# Mutating a nanobody against a TerB family protein

The target is a TerB family tellurite resistance protein from Mycoplasmatota.

Target sequence: MVAVDGEPTIFEQRILNMMLAEVGDDIINEYTFSLSSDLDVTIDFFVNSPKTVRHIVLLNLLKLSMFDDLYNTSEHFFLDNLRRQFKITNAKRKELMQLIFDERDWHEKAKRTVLE

Starting nanobody, numbered sequentially along the chain: QVQLVESGGGLVQAGGSLRLSCTASGRTVDDLEMAWFRQAPGKEREFLATVFGKGGRTYYMDSVKGRFTISRDKGKNTVYLQMDSLKPEDTAVYYCTALEDEPTDAYYWGQGTQVTVSS

All structures and effects below come from computer prediction, and none was measured in an experiment.

## 1. Glu102Gln

Problem: In the nanobody's CDR3, Glu102 forms a salt bridge with target Arg83, packs against Thr89 and hydrogen-bonds to the Asn90 backbone. What does Glu102Gln do?

Solution: The predicted effect is negative, and the model cannot place the variant reliably. Glutamine keeps the length but drops the charge, so the salt bridge probably matters. The starting design remains the incumbent, the best so far.

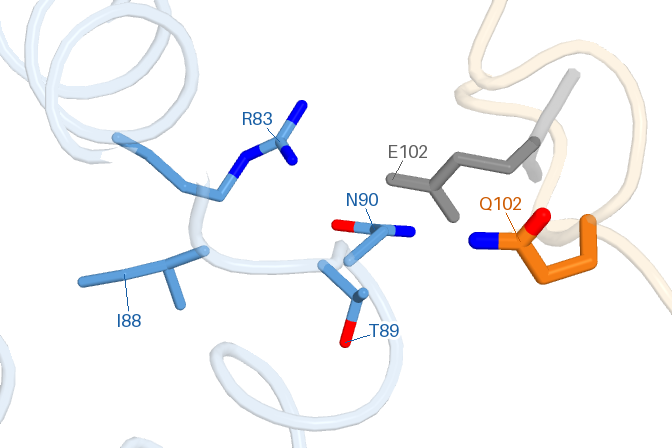
Glu102Gln, with the old side chain gray, the new one orange, and target Arg83, Thr89 and Asn90 blue. The close-ups each come from a single predicted structure, whose polar contacts are dashed; the text counts only contacts that most of the models share.

## 2. Glu100His/Glu102Asp

Problem: Binder Glu100, also in CDR3, only grazes target Asn90, while Glu102 pairs with Arg83. How does Glu100His/Glu102Asp compare?

Solution: It is expected to reduce affinity, and no dependable pose emerges. Aspartate may be too short to reach both Arg83 and the Asn90 backbone, although the histidine could also be responsible. The incumbent stays.

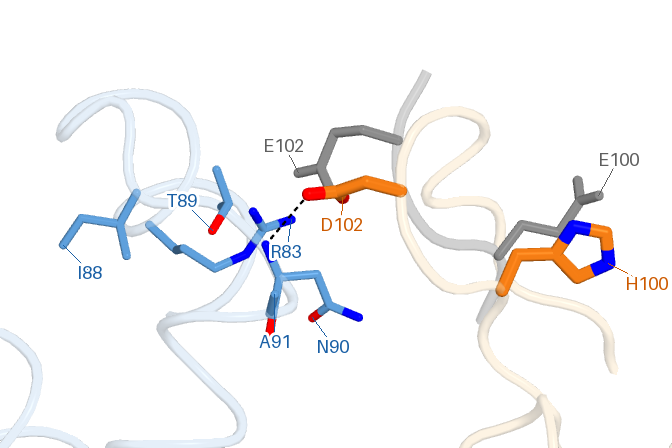
Glu100His/Glu102Asp near target Arg83, Thr89 and Asn90.

## 3. Arg57Pro/Asp105Gly

Problem: Arg57 in CDR2 lies against target Gln98 and pairs with target Asp102. Asp105 in CDR3 forms salt bridges with target Arg83 and Arg84 and hydrogen-bonds to Asn90. What follows from Arg57Pro/Asp105Gly?

Solution: Predicted affinity is about unchanged, so the incumbent stays. Pro57 makes no lasting contact, and Gly105 keeps only a backbone hydrogen bond to target Arg84. The lost salt bridges seem dispensable here, unless the mutations offset each other.

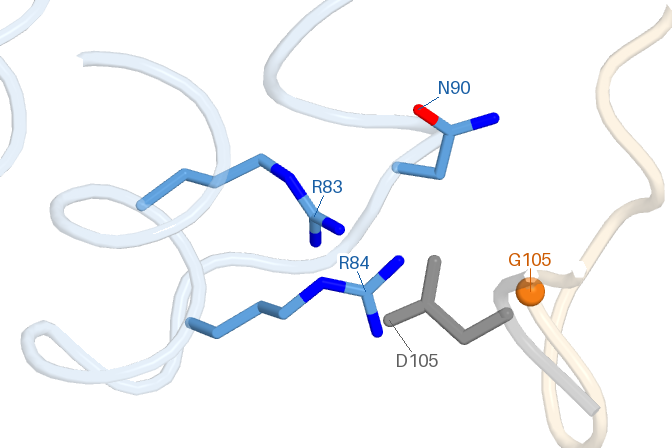
Asp105Gly beside target Arg83, Arg84 and Asn90.

## 4. Glu33Arg/Phe52Trp

Problem: Glu33 in CDR1 forms a salt bridge with target Arg93. Both it and Phe52 in CDR2 rest on target Lys94. What happens with Glu33Arg/Phe52Trp?

Solution: The predicted effect is strongly negative, with no trustworthy pose, and the variant is dropped. An arginine facing target Arg93 and Lys94 would plausibly be repelled, but this pair does not separate charge reversal from the larger ring.

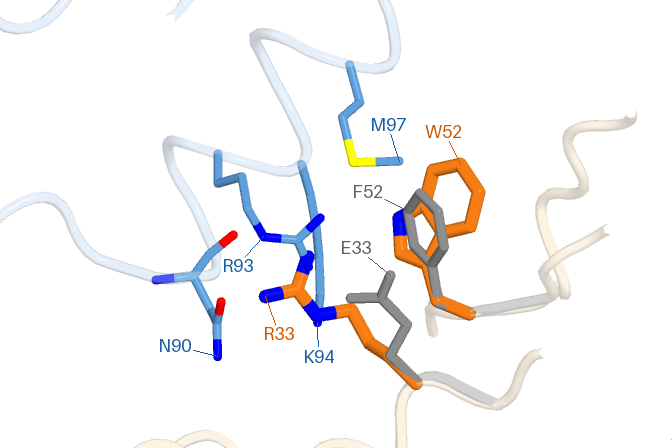
Glu33Arg/Phe52Trp laid onto the incumbent's pose, near target Arg93 and Lys94.

## 5. Arg57Val/Leu99Arg

Problem: Binder Arg57 contacts target Gln98 and Asp102, and Leu99 in CDR3 packs against target Asn90. How does Arg57Val/Leu99Arg fare?

Solution: It is expected to enhance affinity greatly and becomes the incumbent. Val57 just brushes target Gln98. Arg99 forms a salt bridge with target Asp80 and a hydrogen bond to Asn90, despite lying close to Arg83, Arg84 and Arg93. Reaching an acid among these bases is a likely source of the gain, though valine may contribute.

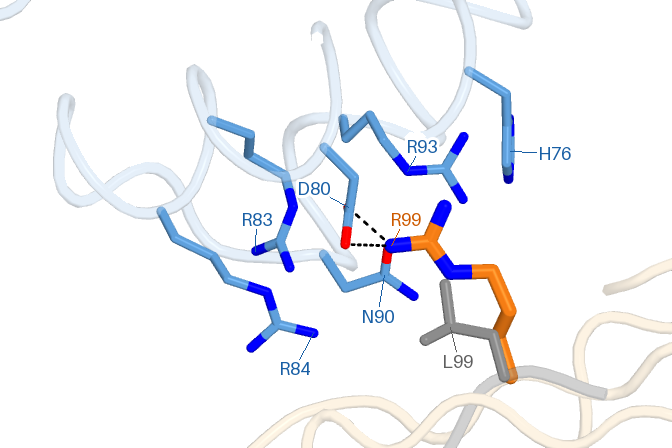
Leu99Arg among target Asp80, Arg83, Arg84, Asn90 and Arg93.

## 6. Glu33Trp

Problem: Binder Glu33 pairs with target Arg93 and leans on Lys94. What is the effect of Glu33Trp?

Solution: Affinity is expected to fall sharply, and the incumbent stands. The tryptophan packs against target His76 instead. That contact apparently cannot replace an acid beside the basic side chains.

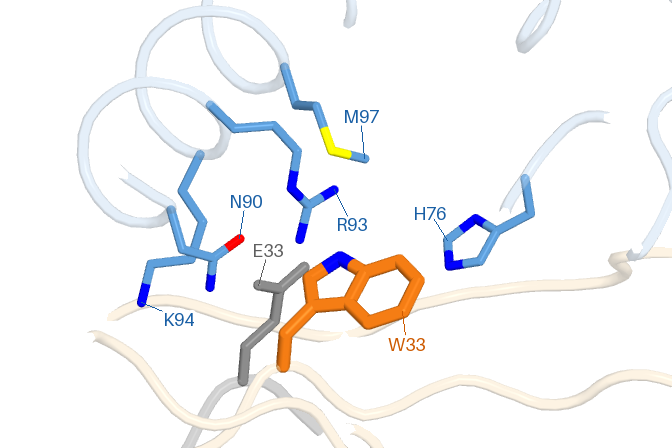
Glu33Trp with target His76, Arg93 and Lys94.

## 7. Glu33Leu

Problem: The same CDR1 glutamate both pairs with target Arg93 and packs on Lys94. What does Glu33Leu do?

Solution: The predicted effect is strongly negative, so Glu33 stays. Leucine packs against target Lys94 and Met97 but cannot form the salt bridge. Since both a bulky and a medium-sized hydrophobe fare badly, the missing carboxylate is a likelier cause than size.

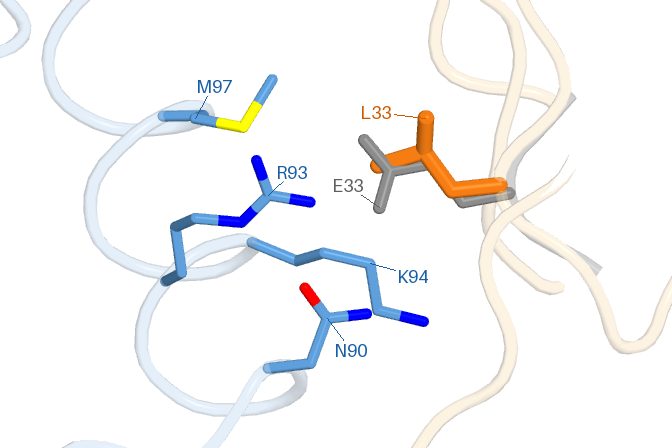
Glu33Leu beside target Arg93, Lys94 and Met97.

## 8. Tyr107Glu

Problem: Tyr107 in CDR3 packs against helical target His76 and hydrogen-bonds to it. How does Tyr107Glu compare?

Solution: This mutation is expected to enhance affinity and joins the incumbent. Glutamate makes the same kinds of contact with target His76, so the contacts alone do not explain the gain. A carboxylate may simply be a better partner for the histidine.

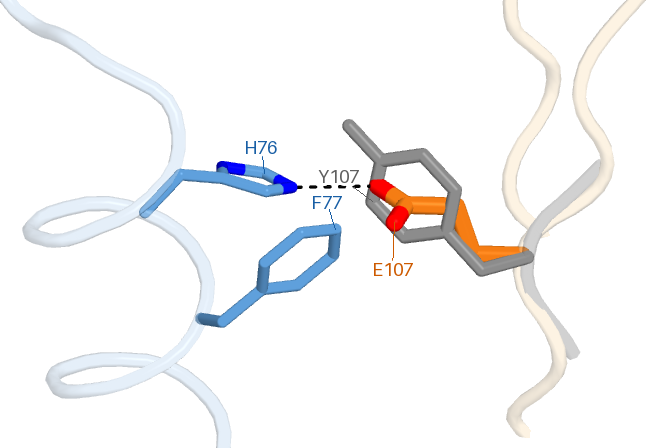
Tyr107Glu next to target His76 and Phe77.

## 9. Asp101Thr/Asp105Gly

Problem: In CDR3, Asp101 pairs with target Lys94 and hydrogen-bonds to Asn90, while Asp105 pairs with target Arg83 and Arg84. What follows from Asp101Thr/Asp105Gly?

Solution: A large drop in affinity is predicted, the pose becomes uncertain, and the incumbent stays. Gly105 is tolerated in variant 3, which casts suspicion on Thr101. The background differs, however, and removing both acids together may be what hurts.

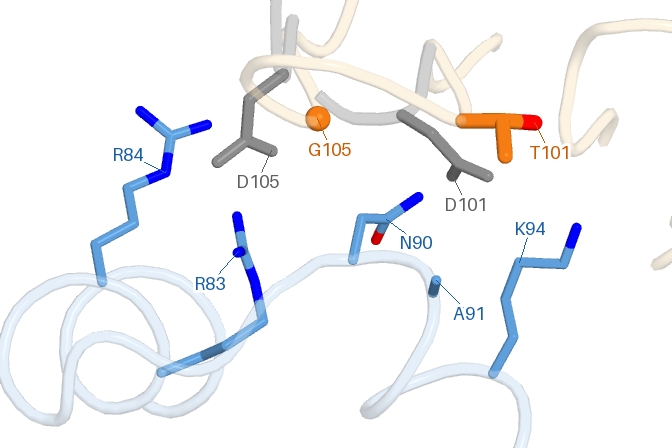
Asp101Thr/Asp105Gly near target Arg83, Arg84, Asn90 and Lys94.

## 10. Tyr59Phe

Problem: Tyr59 in CDR2 packs on helical target Gln98 and Phe101 and hydrogen-bonds to target Asp102. What happens with Tyr59Phe?

Solution: The predicted effect is neutral, and the incumbent keeps Tyr59. Phenylalanine settles against target Met66, Phe67, Phe101 and Arg104. Either the hydroxyl's hydrogen bond is worth little, or the new packing makes up for it.

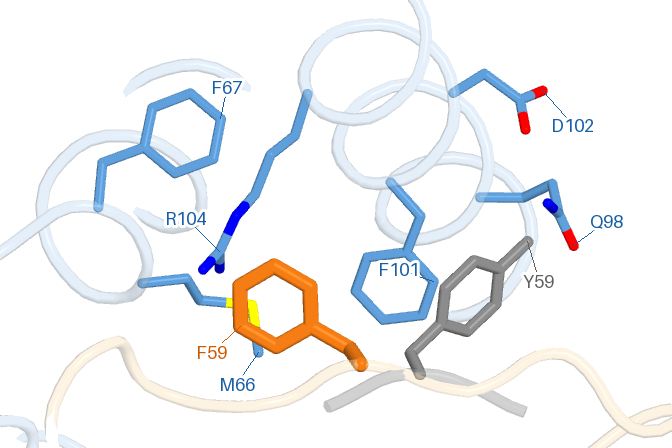
Tyr59Phe with target Met66, Phe67, Phe101, Asp102 and Arg104.

## 11. Arg99Tyr/Glu102Gly

Problem: Within CDR3, Arg99 pairs with target Asp80 and Glu102 with target Arg83, and both hydrogen-bond to Asn90. How does Arg99Tyr/Glu102Gly fare?

Solution: It is expected to reduce affinity severely, and the model finds no convincing placement. Neither replacement can form a salt bridge, which probably explains the loss, but their shares cannot be separated. The incumbent holds.

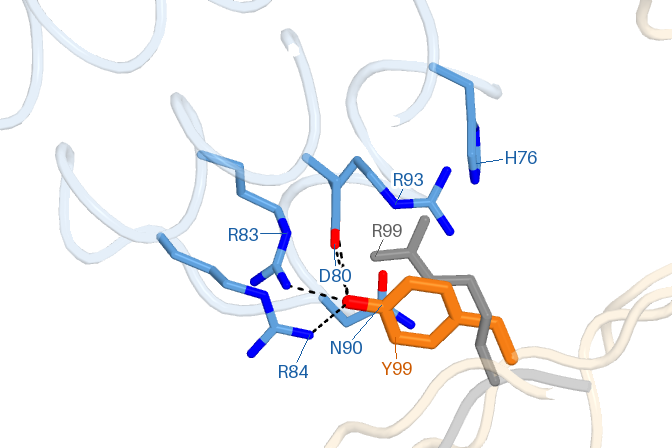
Arg99Tyr near target Asp80, Arg83 and Asn90.

## 12. Tyr59Trp/Arg99Gln

Problem: Binder Tyr59 contacts target Gln98, Phe101 and Asp102, while Arg99 reaches target Asp80 and Asn90. What does Tyr59Trp/Arg99Gln do?

Solution: The predicted effect is strongly negative, and the variant is set aside. Trp59 spreads over target Met66, Phe67, Ile100, Phe101 and Arg104, while Gln99 merely packs on Asn90. The lost Asp80 salt bridge may outweigh the broader packing, or the tryptophan may itself fit poorly.

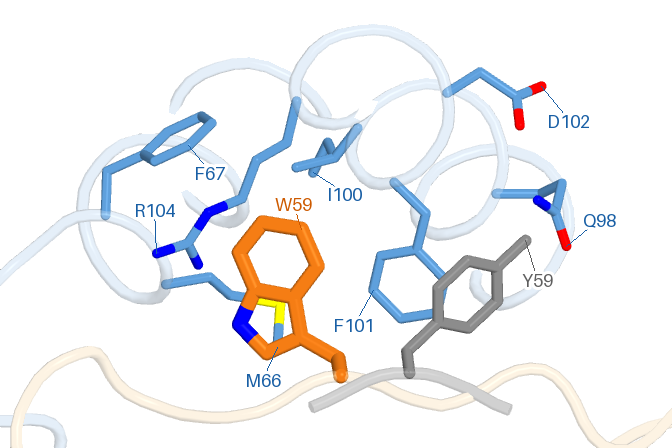
Tyr59Trp against target Met66, Phe67, Ile100, Phe101 and Arg104.

## 13. Arg99Ala

Problem: Binder Arg99 pairs with target Asp80 and hydrogen-bonds to Asn90, but sits near target Arg83, Arg84 and Arg93. What is the effect of Arg99Ala?

Solution: Predicted affinity falls steeply, so Arg99 stays. Alanine scarcely reaches target Asn90 and loses Asp80. This single mutation isolates the arginine, whose contacts appear to be worth much more than any repulsion from nearby positive charges.

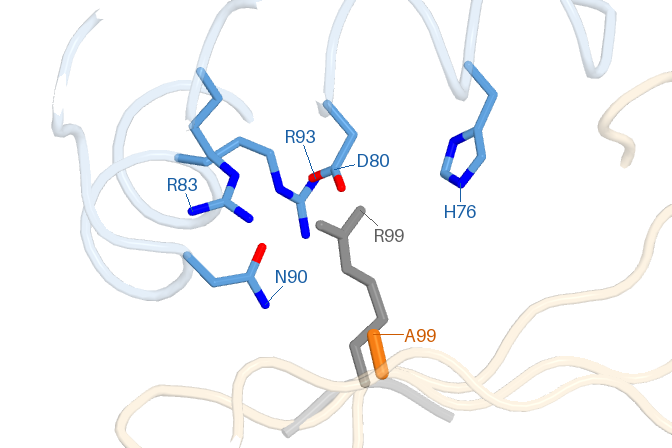
Arg99Ala with target Asp80, Arg83, Asn90 and Arg93.

## 14. Phe52Trp/Arg99Lys

Problem: Phe52 in CDR2 now rests on target Lys94 and Gln98, and Arg99 pairs with target Asp80. How does Phe52Trp/Arg99Lys compare?

Solution: Little change in affinity is expected, and the incumbent remains. Lys99 preserves the Asp80 salt bridge, and Trp52 packs on target Lys94, Met97 and Phe101. This suggests that a long, positive side chain is what counts at 99. Tryptophan being tolerated here also points toward Arg33 as the trouble in variant 4.

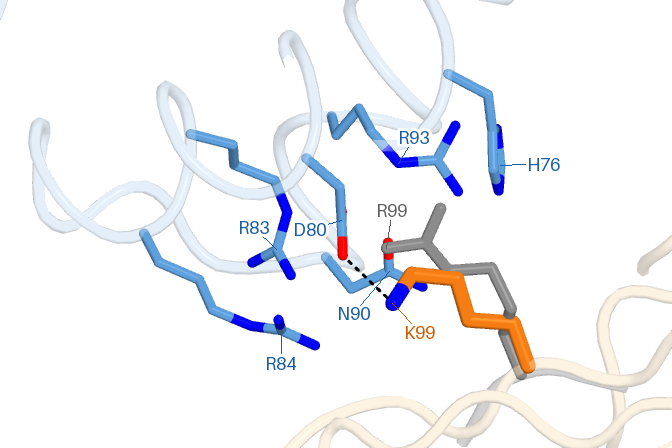
Arg99Lys near target Asp80, Arg83, Arg84 and Asn90.

## 15. Glu33Lys/Phe52Tyr

Problem: Binder Glu33 contacts target Asn90, Arg93 and Lys94, while Phe52 packs on Lys94 and Gln98. What follows from Glu33Lys/Phe52Tyr?

Solution: The predicted effect is strongly negative, no reliable pose is found, and the incumbent stays. Tyrosine's part is unknown, but lysine puts a positive charge beside target Arg93, and every variant lacking the acid at 33 has fared badly.

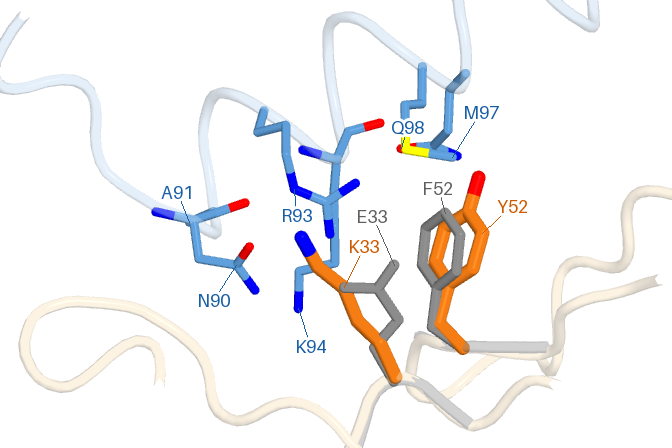
Glu33Lys/Phe52Tyr laid onto the incumbent's pose, near target Asn90, Arg93, Lys94 and Gln98.

## 16. Glu102Trp

Problem: Binder Glu102 links target Arg83 to the region where loop residue Thr89 leads into helical Asn90. What happens with Glu102Trp?

Solution: It is expected to reduce affinity greatly and is not kept. Tryptophan finds no stable contact with the target. Together with the glutamine result, this suggests that the site needs a carboxylate and that bulk is no substitute.

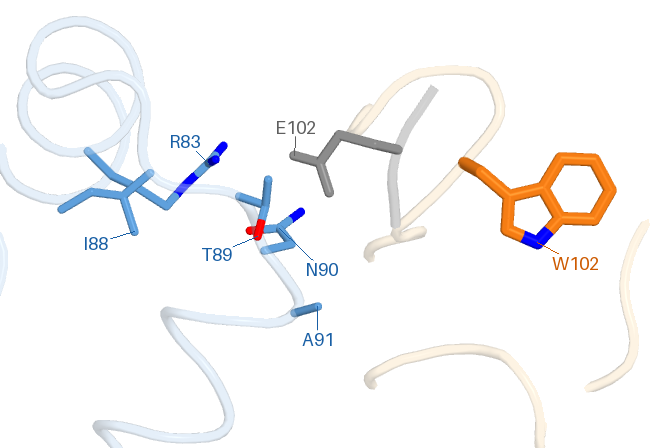
Glu102Trp near target Arg83, Thr89 and Asn90.

## 17. Tyr59Leu

Problem: Binder Tyr59 lies on target Gln98 and Phe101, with a hydrogen bond to target Asp102. How does Tyr59Leu fare?

Solution: The predicted effect is positive, and this variant becomes the incumbent. Leucine gives up the hydrogen bond and packs on target Met97, Gln98 and Phe101, while binder Met61 also gains contact with that phenylalanine. Since Phe59 makes no predicted difference, the gain probably reflects a better fit of the smaller, branched side chain to this helix.

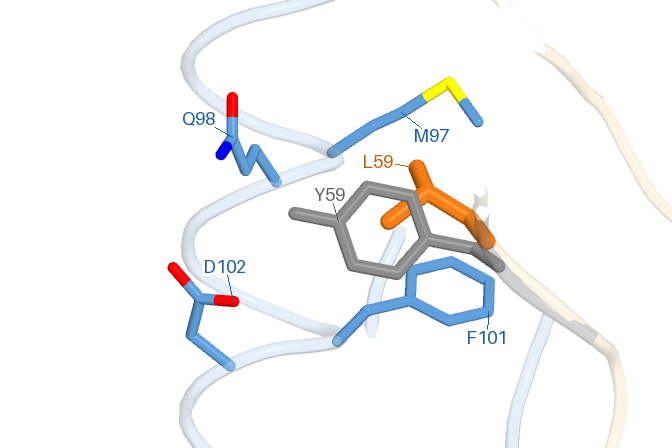
Tyr59Leu against target Met97, Gln98 and Phe101.

## What the target wants

The best design carries Arg57Val/Tyr59Leu/Leu99Arg/Tyr107Glu. It has a confidently modelled interface and is expected to bind much more strongly than the starting nanobody.

Final sequence: QVQLVESGGGLVQAGGSLRLSCTASGRTVDDLEMAWFRQAPGKEREFLATVFGKGGVTLYMDSVKGRFTISRDKGKNTVYLQMDSLKPEDTAVYYCTAREDEPTDAEYWGQGTQVTVSS

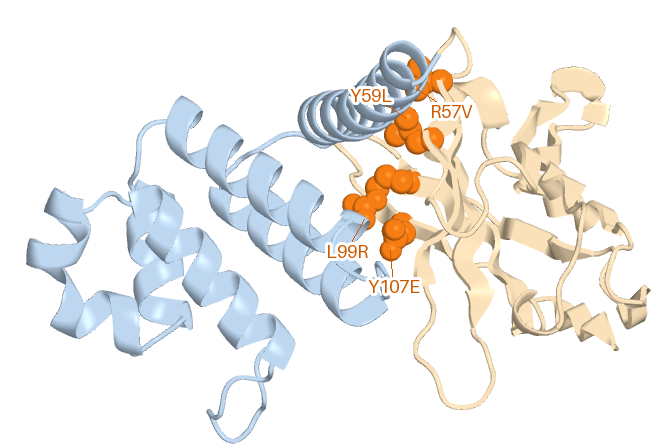
The final complex, with the target pale blue, the binder pale orange and the mutated side chains as orange spheres.

The predictions favor matched charges across the target's helices. Binder positions 33 and 102 want glutamate, facing target Arg93 and Arg83 respectively. Position 99 wants a long, positive side chain to reach target Asp80: arginine, or probably lysine. Binder Asp101 and Asp105 also meet basic residues, though the evidence for each is less direct.

Elsewhere, the model prefers glutamate to tyrosine at 107, against target His76, and leucine at 59, against target Met97 and Phe101. Positions 52 and 57 seem more permissive, although they were only changed alongside others. Framework residues Phe37, Glu44 through Phe47, and Trp109 contact the target stretch from Leu70 to Phe77, but their importance is untested.

The predictions argue against neutralizing or reversing the charge at 33, removing it at 99 or 102, and stripping both aspartates from 101 and 105. Where a large aromatic replaces a key salt bridge, predicted affinity drops sharply.